The target is a DUF306 domain-containing protein from Alcanivorax.

Target sequence: MSRFRLPLLLSSSALLLAACTGQPSSGVHTMVEESQLRGEAWSVISLNGENITDATLSLNFHQPGQVAGNAGCNNYMATYVQNEGLFTITTGGVTMMACPKPLMELEQKFLNTLGDISQARINADGILVLSGKDGEKIKATR

Starting binder: SDEDEEFALAMLRPQLRNRVGRRVFREYRPEFDREARRALRELRRKYGKSPFDLMFDPEAMRDLEEFLREFAEYVRRRRQ

Computed backbone of the complex, before any changes:
């Protein structure tokens, strides 16, 4: 009931004619534009509810459909697809440096969490929020 | 291009931070950026690859790890 991004004005259940539709104001239509993702890299500030203060986890949307960055210890590359509010990330290559165990564990959590993402939005404060089926997973800023 | 170089720098800075810590990294960031740009330009000539591809090339990454190790050692000596 709402495929439009345009002037959605009409309550559908009232009348039959006004055909054009859409659907207003629904969180299920939250999407990010590629131009909003591009630019400076996003620095992760929260991962699965944990504040990230002593490591660098980053997302750089350097090309359409691609993201890369730091996963704490190693560099990673991934692809993403966004279709009608569904935002999925598929990790690809990861470098093979060795770091202390806490950082390697954080890296594993971050990369696994990327695979659980299903939605992306940028909130009013300019924070990138990546969510999975159970809610918000990653918050990042730049 | 400058954008490609800034991408690679953004990926290298955390690597130094991991080695020297946040506060020391902040103090030496301007010098690190200059030396890292120089190193990246040398590696682009050596391997014939874009800055993105260098960051995922095993041979280039070995050279970059050596650079990072040398820079971290330099910082330690300056702080003695």

All structures and binding changes here are computed predictions, not measurements.

The first mutant makes the swap F56M in the starting binder, the initial reference, whose Phe56 in helix 3 rests on target Asn75, Tyr76, Met77 and Thr95. Predicted affinity falls sharply. The mutant cannot be placed reliably on the target, suggesting that a flexible chain is a poor substitute for the broad aromatic ring.

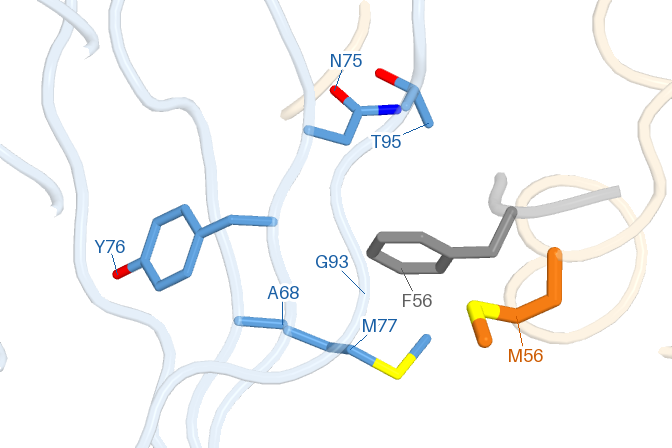
F56M overlaid on the reference pose near target Asn75, Tyr76, Met77 and Thr95, with the old side chain gray, the new one orange and target residues blue. Dashes in these pictures mark polar contacts in a single prediction; the text follows the consensus of the predictions, so the two can differ.

The next mutant combines P14V, R17Y and M61F. In helix 1, binder Pro14 touches target Thr56 and Asn70, and binder Arg17 hydrogen-bonds to that threonine; in helix 4, Met61 meets target Met97. Predicted affinity falls. The valine keeps proline's partners and the phenylalanine adds target Thr95, but the tyrosine only grazes Thr56. Binder Gln15 gains a hydrogen bond to target Asn75, while backbone bonds from binder Met11 and Met55 disappear. The lost bonds may outweigh the gains.

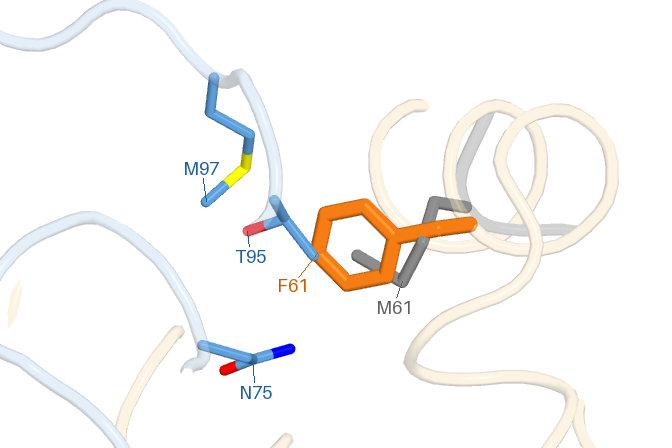
M61F beside target Asn75, Thr95 and Met97.

E65H replaces a helix 4 glutamate lying against target Met97. Predicted affinity rises, and this mutant becomes the reference. The histidine only brushes target Cys73 and Met97, but the binder shifts: its Met11, Pro14 and Gln15 reach target Ala68, Ser58 and Thr56, respectively, while some earlier helix 1 packing is lost. The benefit probably comes from this repositioning.

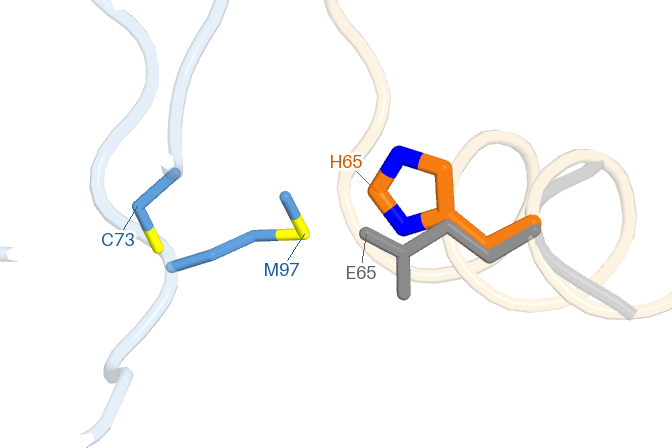
E65H near target Cys73 and Met97, with the old binder overlaid on the new pose.

Q15S, R29K and M55N come together. Binder Gln15 lies against target Thr56 and Asn70, binder Arg29 in helix 2 forms a salt bridge with target Glu40, and the backbone of binder Met55 bonds to target Asn75. The result is a steep fall in predicted affinity, with no dependable binding mode. Serine may be too short to replace glutamine's packing, though the swaps cannot be judged separately.

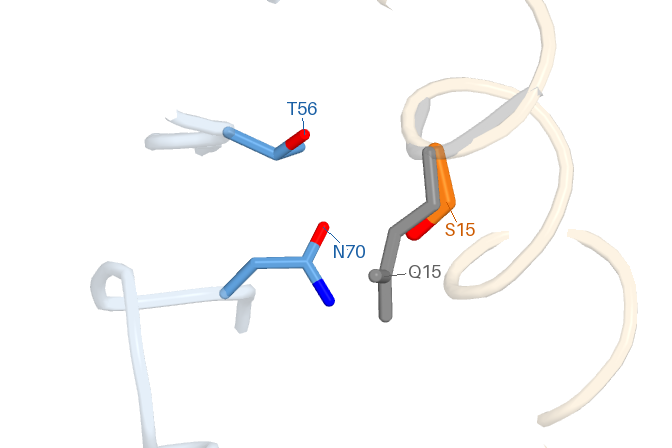
Q15S superimposed on the reference pose beside target Thr56 and Asn70.

R22E, F56H and P58V alter a helix 2 arginine bonded to the backbone of target Arg142, the ring covering target Asn75 to Met77 and Thr95, and a helix 4 proline touching target Met97. Predicted affinity drops far below the reference. No convincing complex emerges. Losing the phenylalanine is a plausible cause, given F56M, but the charge reversal could contribute.

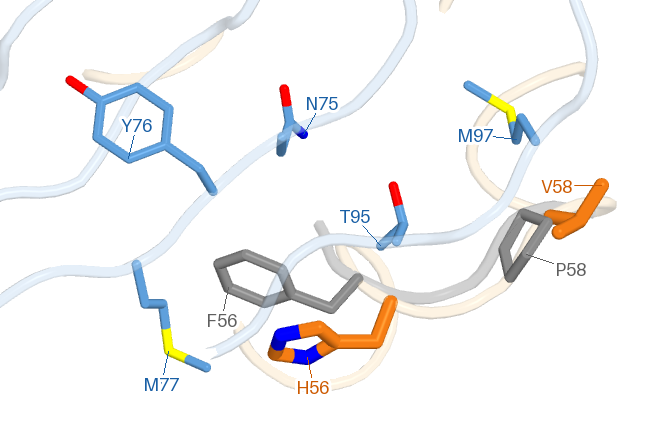
F56H and P58V on the reference pose, with target Asn75, Tyr76, Met77, Thr95 and Met97.

Another mutant carries P14L, Q15E and F56Q. In the reference, the proline contacts target Ala41 and Ser58, the glutamine meets target Thr56 and Asn70, and the phenylalanine covers the patch around target Tyr76. Predicted affinity falls heavily. The binder's placement becomes uncertain, perhaps because packing is disturbed on helices 1 and 3 at once.

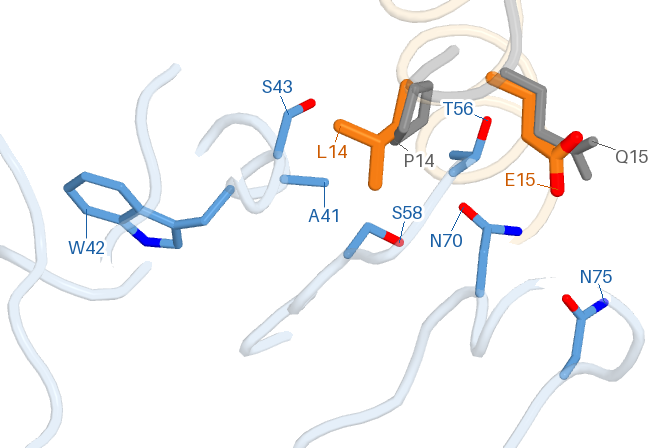
P14L and Q15E overlaid on the reference pose near target Ala41, Thr56, Ser58 and Asn70.

P14A alone changes the proline that sits against target Ala41 and Ser58. There is a large fall in predicted affinity. Alanine merely skims target Thr56 and Asn70, binder Met11 leaves target Ala68, and binder Arg17 loses its hydrogen bond to target Thr141. Proline's compact ring and restricted backbone may help seat the surrounding helix.

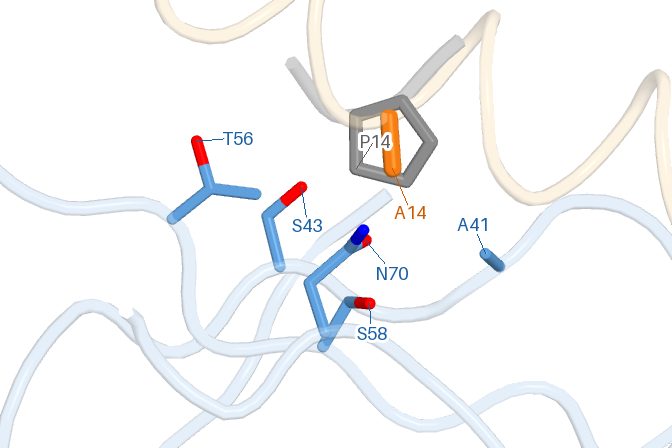
P14A among target Ala41, Thr56, Ser58 and Asn70.

R22N, M55A and M61F replace, respectively, the arginine bonded to target Arg142, the methionine whose backbone bonds to target Asn75, and the methionine against target Met97. Predicted affinity falls steeply, and no reliable pose remains to explain why. Asparagine may lack arginine's reach, whereas alanine could in principle keep a backbone bond.

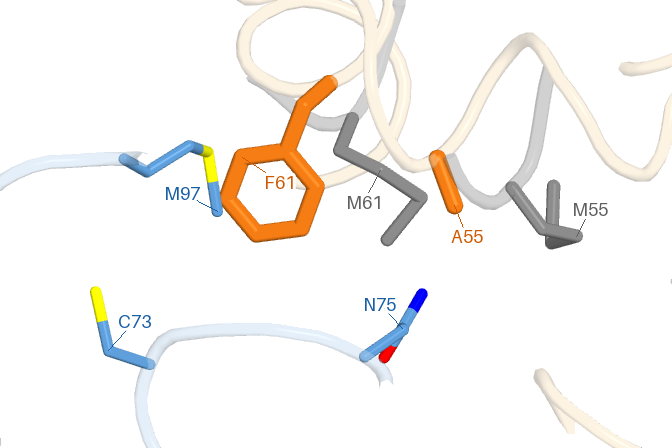
M61F and M55A on the reference pose beside target Cys73, Asn75 and Met97.

P14V is now combined with R26M and R29N. The proline touches target Ala41 and Ser58; on binder helix 2, Arg26 grazes target Arg142 and Arg29 pairs with target Glu40. This mutant's predicted affinity falls. Valine fits against target Ser43, Thr56 and Ser58, but neither new helix 2 residue holds a contact. Loss of the salt bridge, along with hydrogen bonds from binder Met11 and Arg17, may outweigh added packing elsewhere.

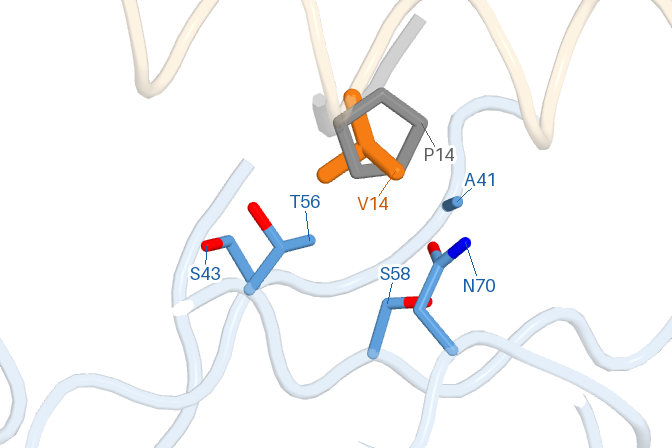
P14V with target Ala41, Ser43, Thr56 and Ser58.

D57S changes a binder loop aspartate that scarcely reaches target Thr95. Predicted affinity holds about level, and the reference stays. Serine makes the same marginal contact, so the charge here seems to matter little.

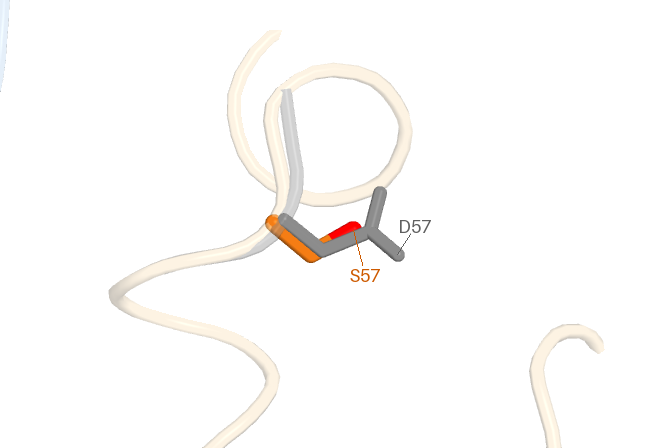
D57S, with no target residue close enough to draw.

F52I swaps a helix 3 phenylalanine resting on target Met77. Predicted affinity is essentially unchanged, and the swap is not kept. Isoleucine has no lasting target contact, while binder His65 settles against target Met97. Either this ring contributes little or the new contact compensates.

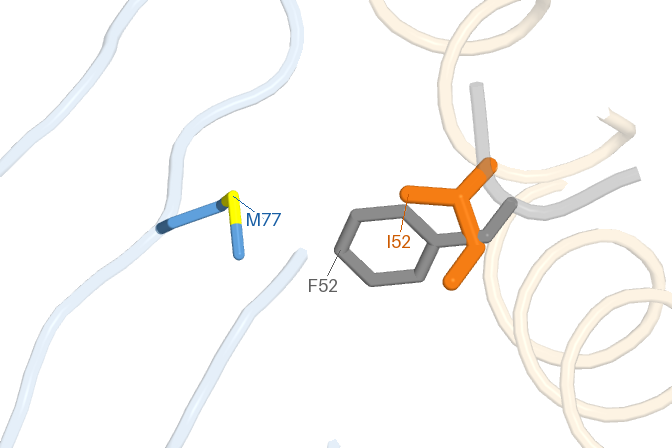
F52I beside target Met77.

In the mutant with N18Q, P58V and M61E, the outgoing helix 1 asparagine hydrogen-bonds to target Thr56, and both outgoing helix 4 residues touch target Met97. Predicted affinity rises, making this the reference. Binder Gln18 bonds to the backbone of target Thr53 and lies along Asp54, Ala55 and Thr56. The valine and glutamate both retain target Met97, and the glutamate also hydrogen-bonds to target Asn75 and Thr95. Longer reach at position 18 and hydrogen-bond acceptors at 61 are likely contributors, although neither is tested alone.

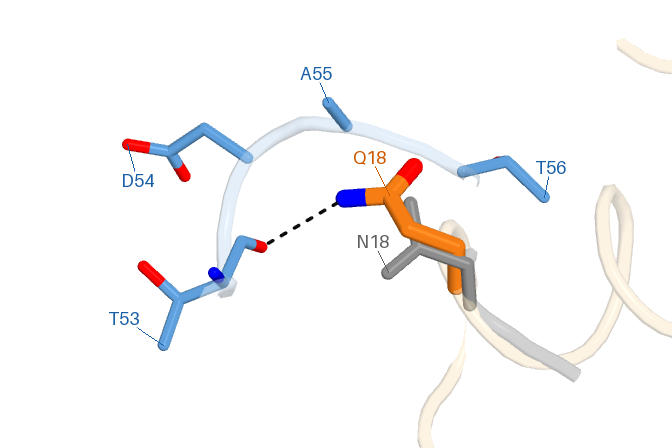
N18Q alongside target Thr53, Asp54, Ala55 and Thr56.

V20I enlarges a helix 1 valine that has no persistent contact with the target. Predicted affinity stays much the same, so the reference stands. Isoleucine also remains off the interface, and binder Arg17 loses its bond to target Thr141 at no apparent cost.

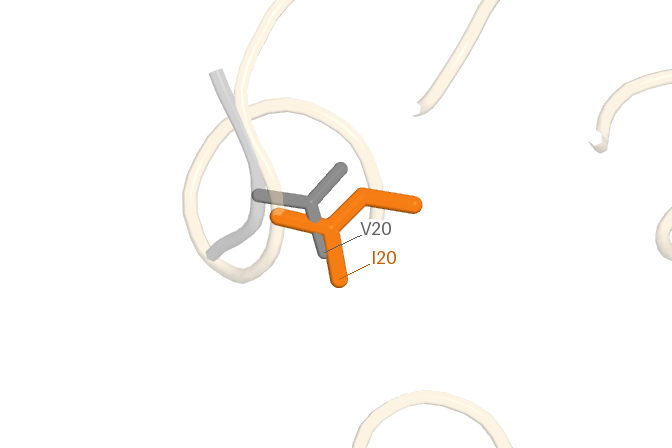
V20I, with no target residue within drawing range.

L16A, V20I and R26E change two helix 1 residues outside the interface and the helix 2 arginine that brushes target Arg142. Predicted affinity rises, and all three swaps enter the reference. None of the new residues holds a target contact, but binder Arg17 trades its bond to target Thr141 for a salt bridge with Glu40. That pairing may help, as may removing a positive charge near target Arg142. V20I was neutral alone, which points toward the other swaps or the combination.

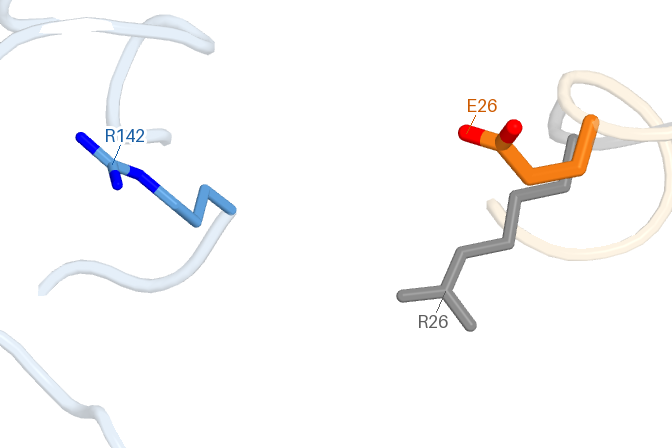
R26E near target Arg142.

M11Y, Q18V and E61R follow. Binder Met11 lies on target Ala68, Gly69 and Asn75, with a backbone bond to Asn70; binder Gln18 bonds to target Thr53, and binder Glu61 to target Asn75 and Thr95. Predicted affinity falls by a wide margin. Tyrosine keeps methionine's contacts and adds a bond to the backbone of target Tyr76. However, valine loses the Thr53 bond, and arginine exchanges glutamate's bonds for one to the backbone of target Cys73. These losses may dominate, though tyrosine's bulk could also be costly.

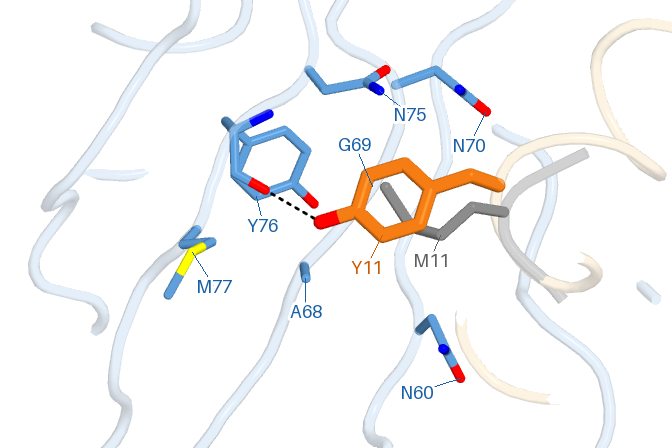
M11Y among target Ala68, Gly69, Asn70, Asn75 and Tyr76.

F7L, V58F and E61R replace a helix 1 ring against target His62 and Ala68, a valine against target Met96 and Met97, and the glutamate bonded to target Asn75 and Thr95. A sharp fall in predicted affinity follows. On the target, leucine trades Ala68 for Asn60, phenylalanine loses Met96, and arginine bonds to Asn75 and the Cys73 backbone. Both mutants containing E61R fare badly, hinting that a long, positive side chain suits this spot poorly even when it makes hydrogen bonds.

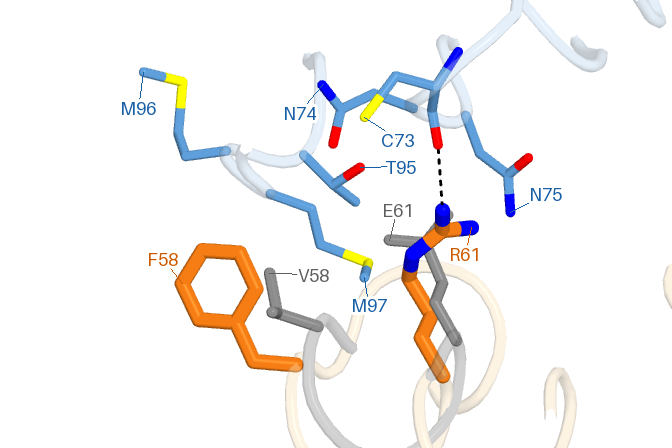
E61R and V58F near target Cys73, Asn75, Thr95, Met96 and Met97.

M11S, R17N and F56M alter the methionine over target Ala68, Gly69 and Asn75, the arginine engaging target Glu40 and Ser43, and the ring on the patch around target Tyr76. Predicted affinity falls greatly. The new methionine still covers much of that patch, but serine only skims target Asn60 and asparagine has no stable partner. Bonds to the backbones of target Thr53 and Arg142 also vanish. Shortening the helix 1 side chains probably compounds the loss of the ring.

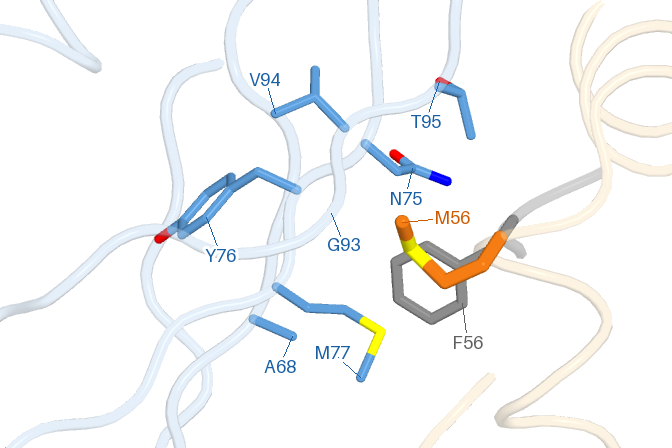
F56M against target Asn75, Tyr76, Met77, Gly93 and Val94.

P14Q replaces the proline, which now rests on target Ser58. Predicted affinity drops sharply. Glutamine keeps that contact and hydrogen-bonds to target Ser43, yet binder Met11 loses target Ala68 and its bond to Asn70, and binder Gln15 also leaves target Asn70. As with alanine, the swap seems to unseat neighboring residues, a cost the new bond does not repay.

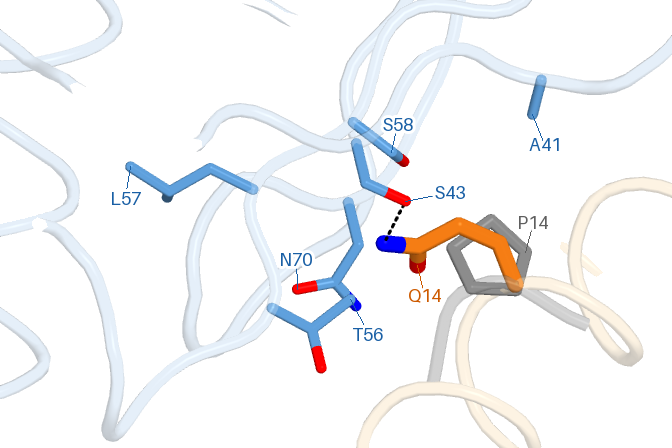
P14Q beside target Ser43, Thr56, Ser58 and Asn70.

The best design carries L16A, N18Q, V20I, R26E, P58V, M61E and E65H. Its predicted affinity is far above that of the start, and its interface is modelled with confidence.

Final binder: SDEDEEFALAMLRPQARQRIGRRVFEEYRPEFDREARRALRELRRKYGKSPFDLMFDVEAERDLHEFLREFAEYVRRRRQ

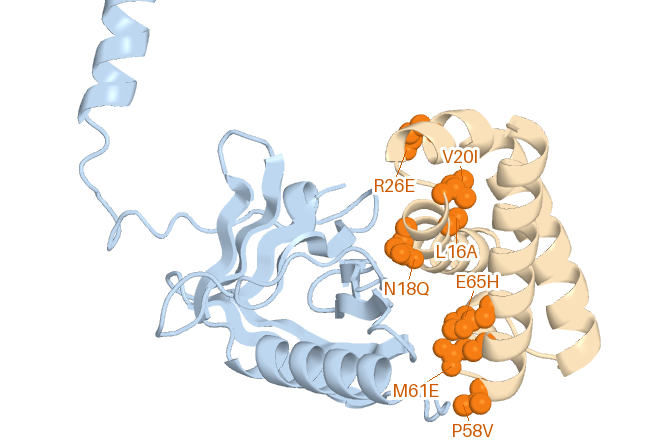
The final complex, with the target pale blue, the binder pale orange and side chains that differ from the start as orange spheres.

For this target, the predictions favor nonpolar packing across its strands, supported by polar contacts. The firmest evidence, from single swaps, is for an aromatic binder Phe56 over target Asn75, Tyr76, Met77 and Thr95, and a compact binder Pro14 against target Ser58. Binder Phe7 and Met11 extend the packing around target Ala68, though they are tested only in combinations.

Combined swaps also favor a glutamine at binder position 18 reaching the backbone of target Thr53, a valine at 58 against target Met96 and Met97, and a glutamate at 61 bonding to target Asn75 and Thr95. Binder Arg17 and Arg29 complement target Glu40, binder Arg22 reaches the backbone of target Arg142, and binder Gln15 and the Met55 backbone engage target Asn70 and Asn75, respectively. Histidine is preferred to glutamate at binder position 65, apparently through the pose, while positions 20, 52 and 57 tolerate the swaps tried.

The predictions argue against replacing binder Pro14 or Phe56 and, less directly, against arginine at 61 or shorter side chains at 11, 15, 17 and 18. They give little reason to add a hydrogen bond at the expense of the contacts around it.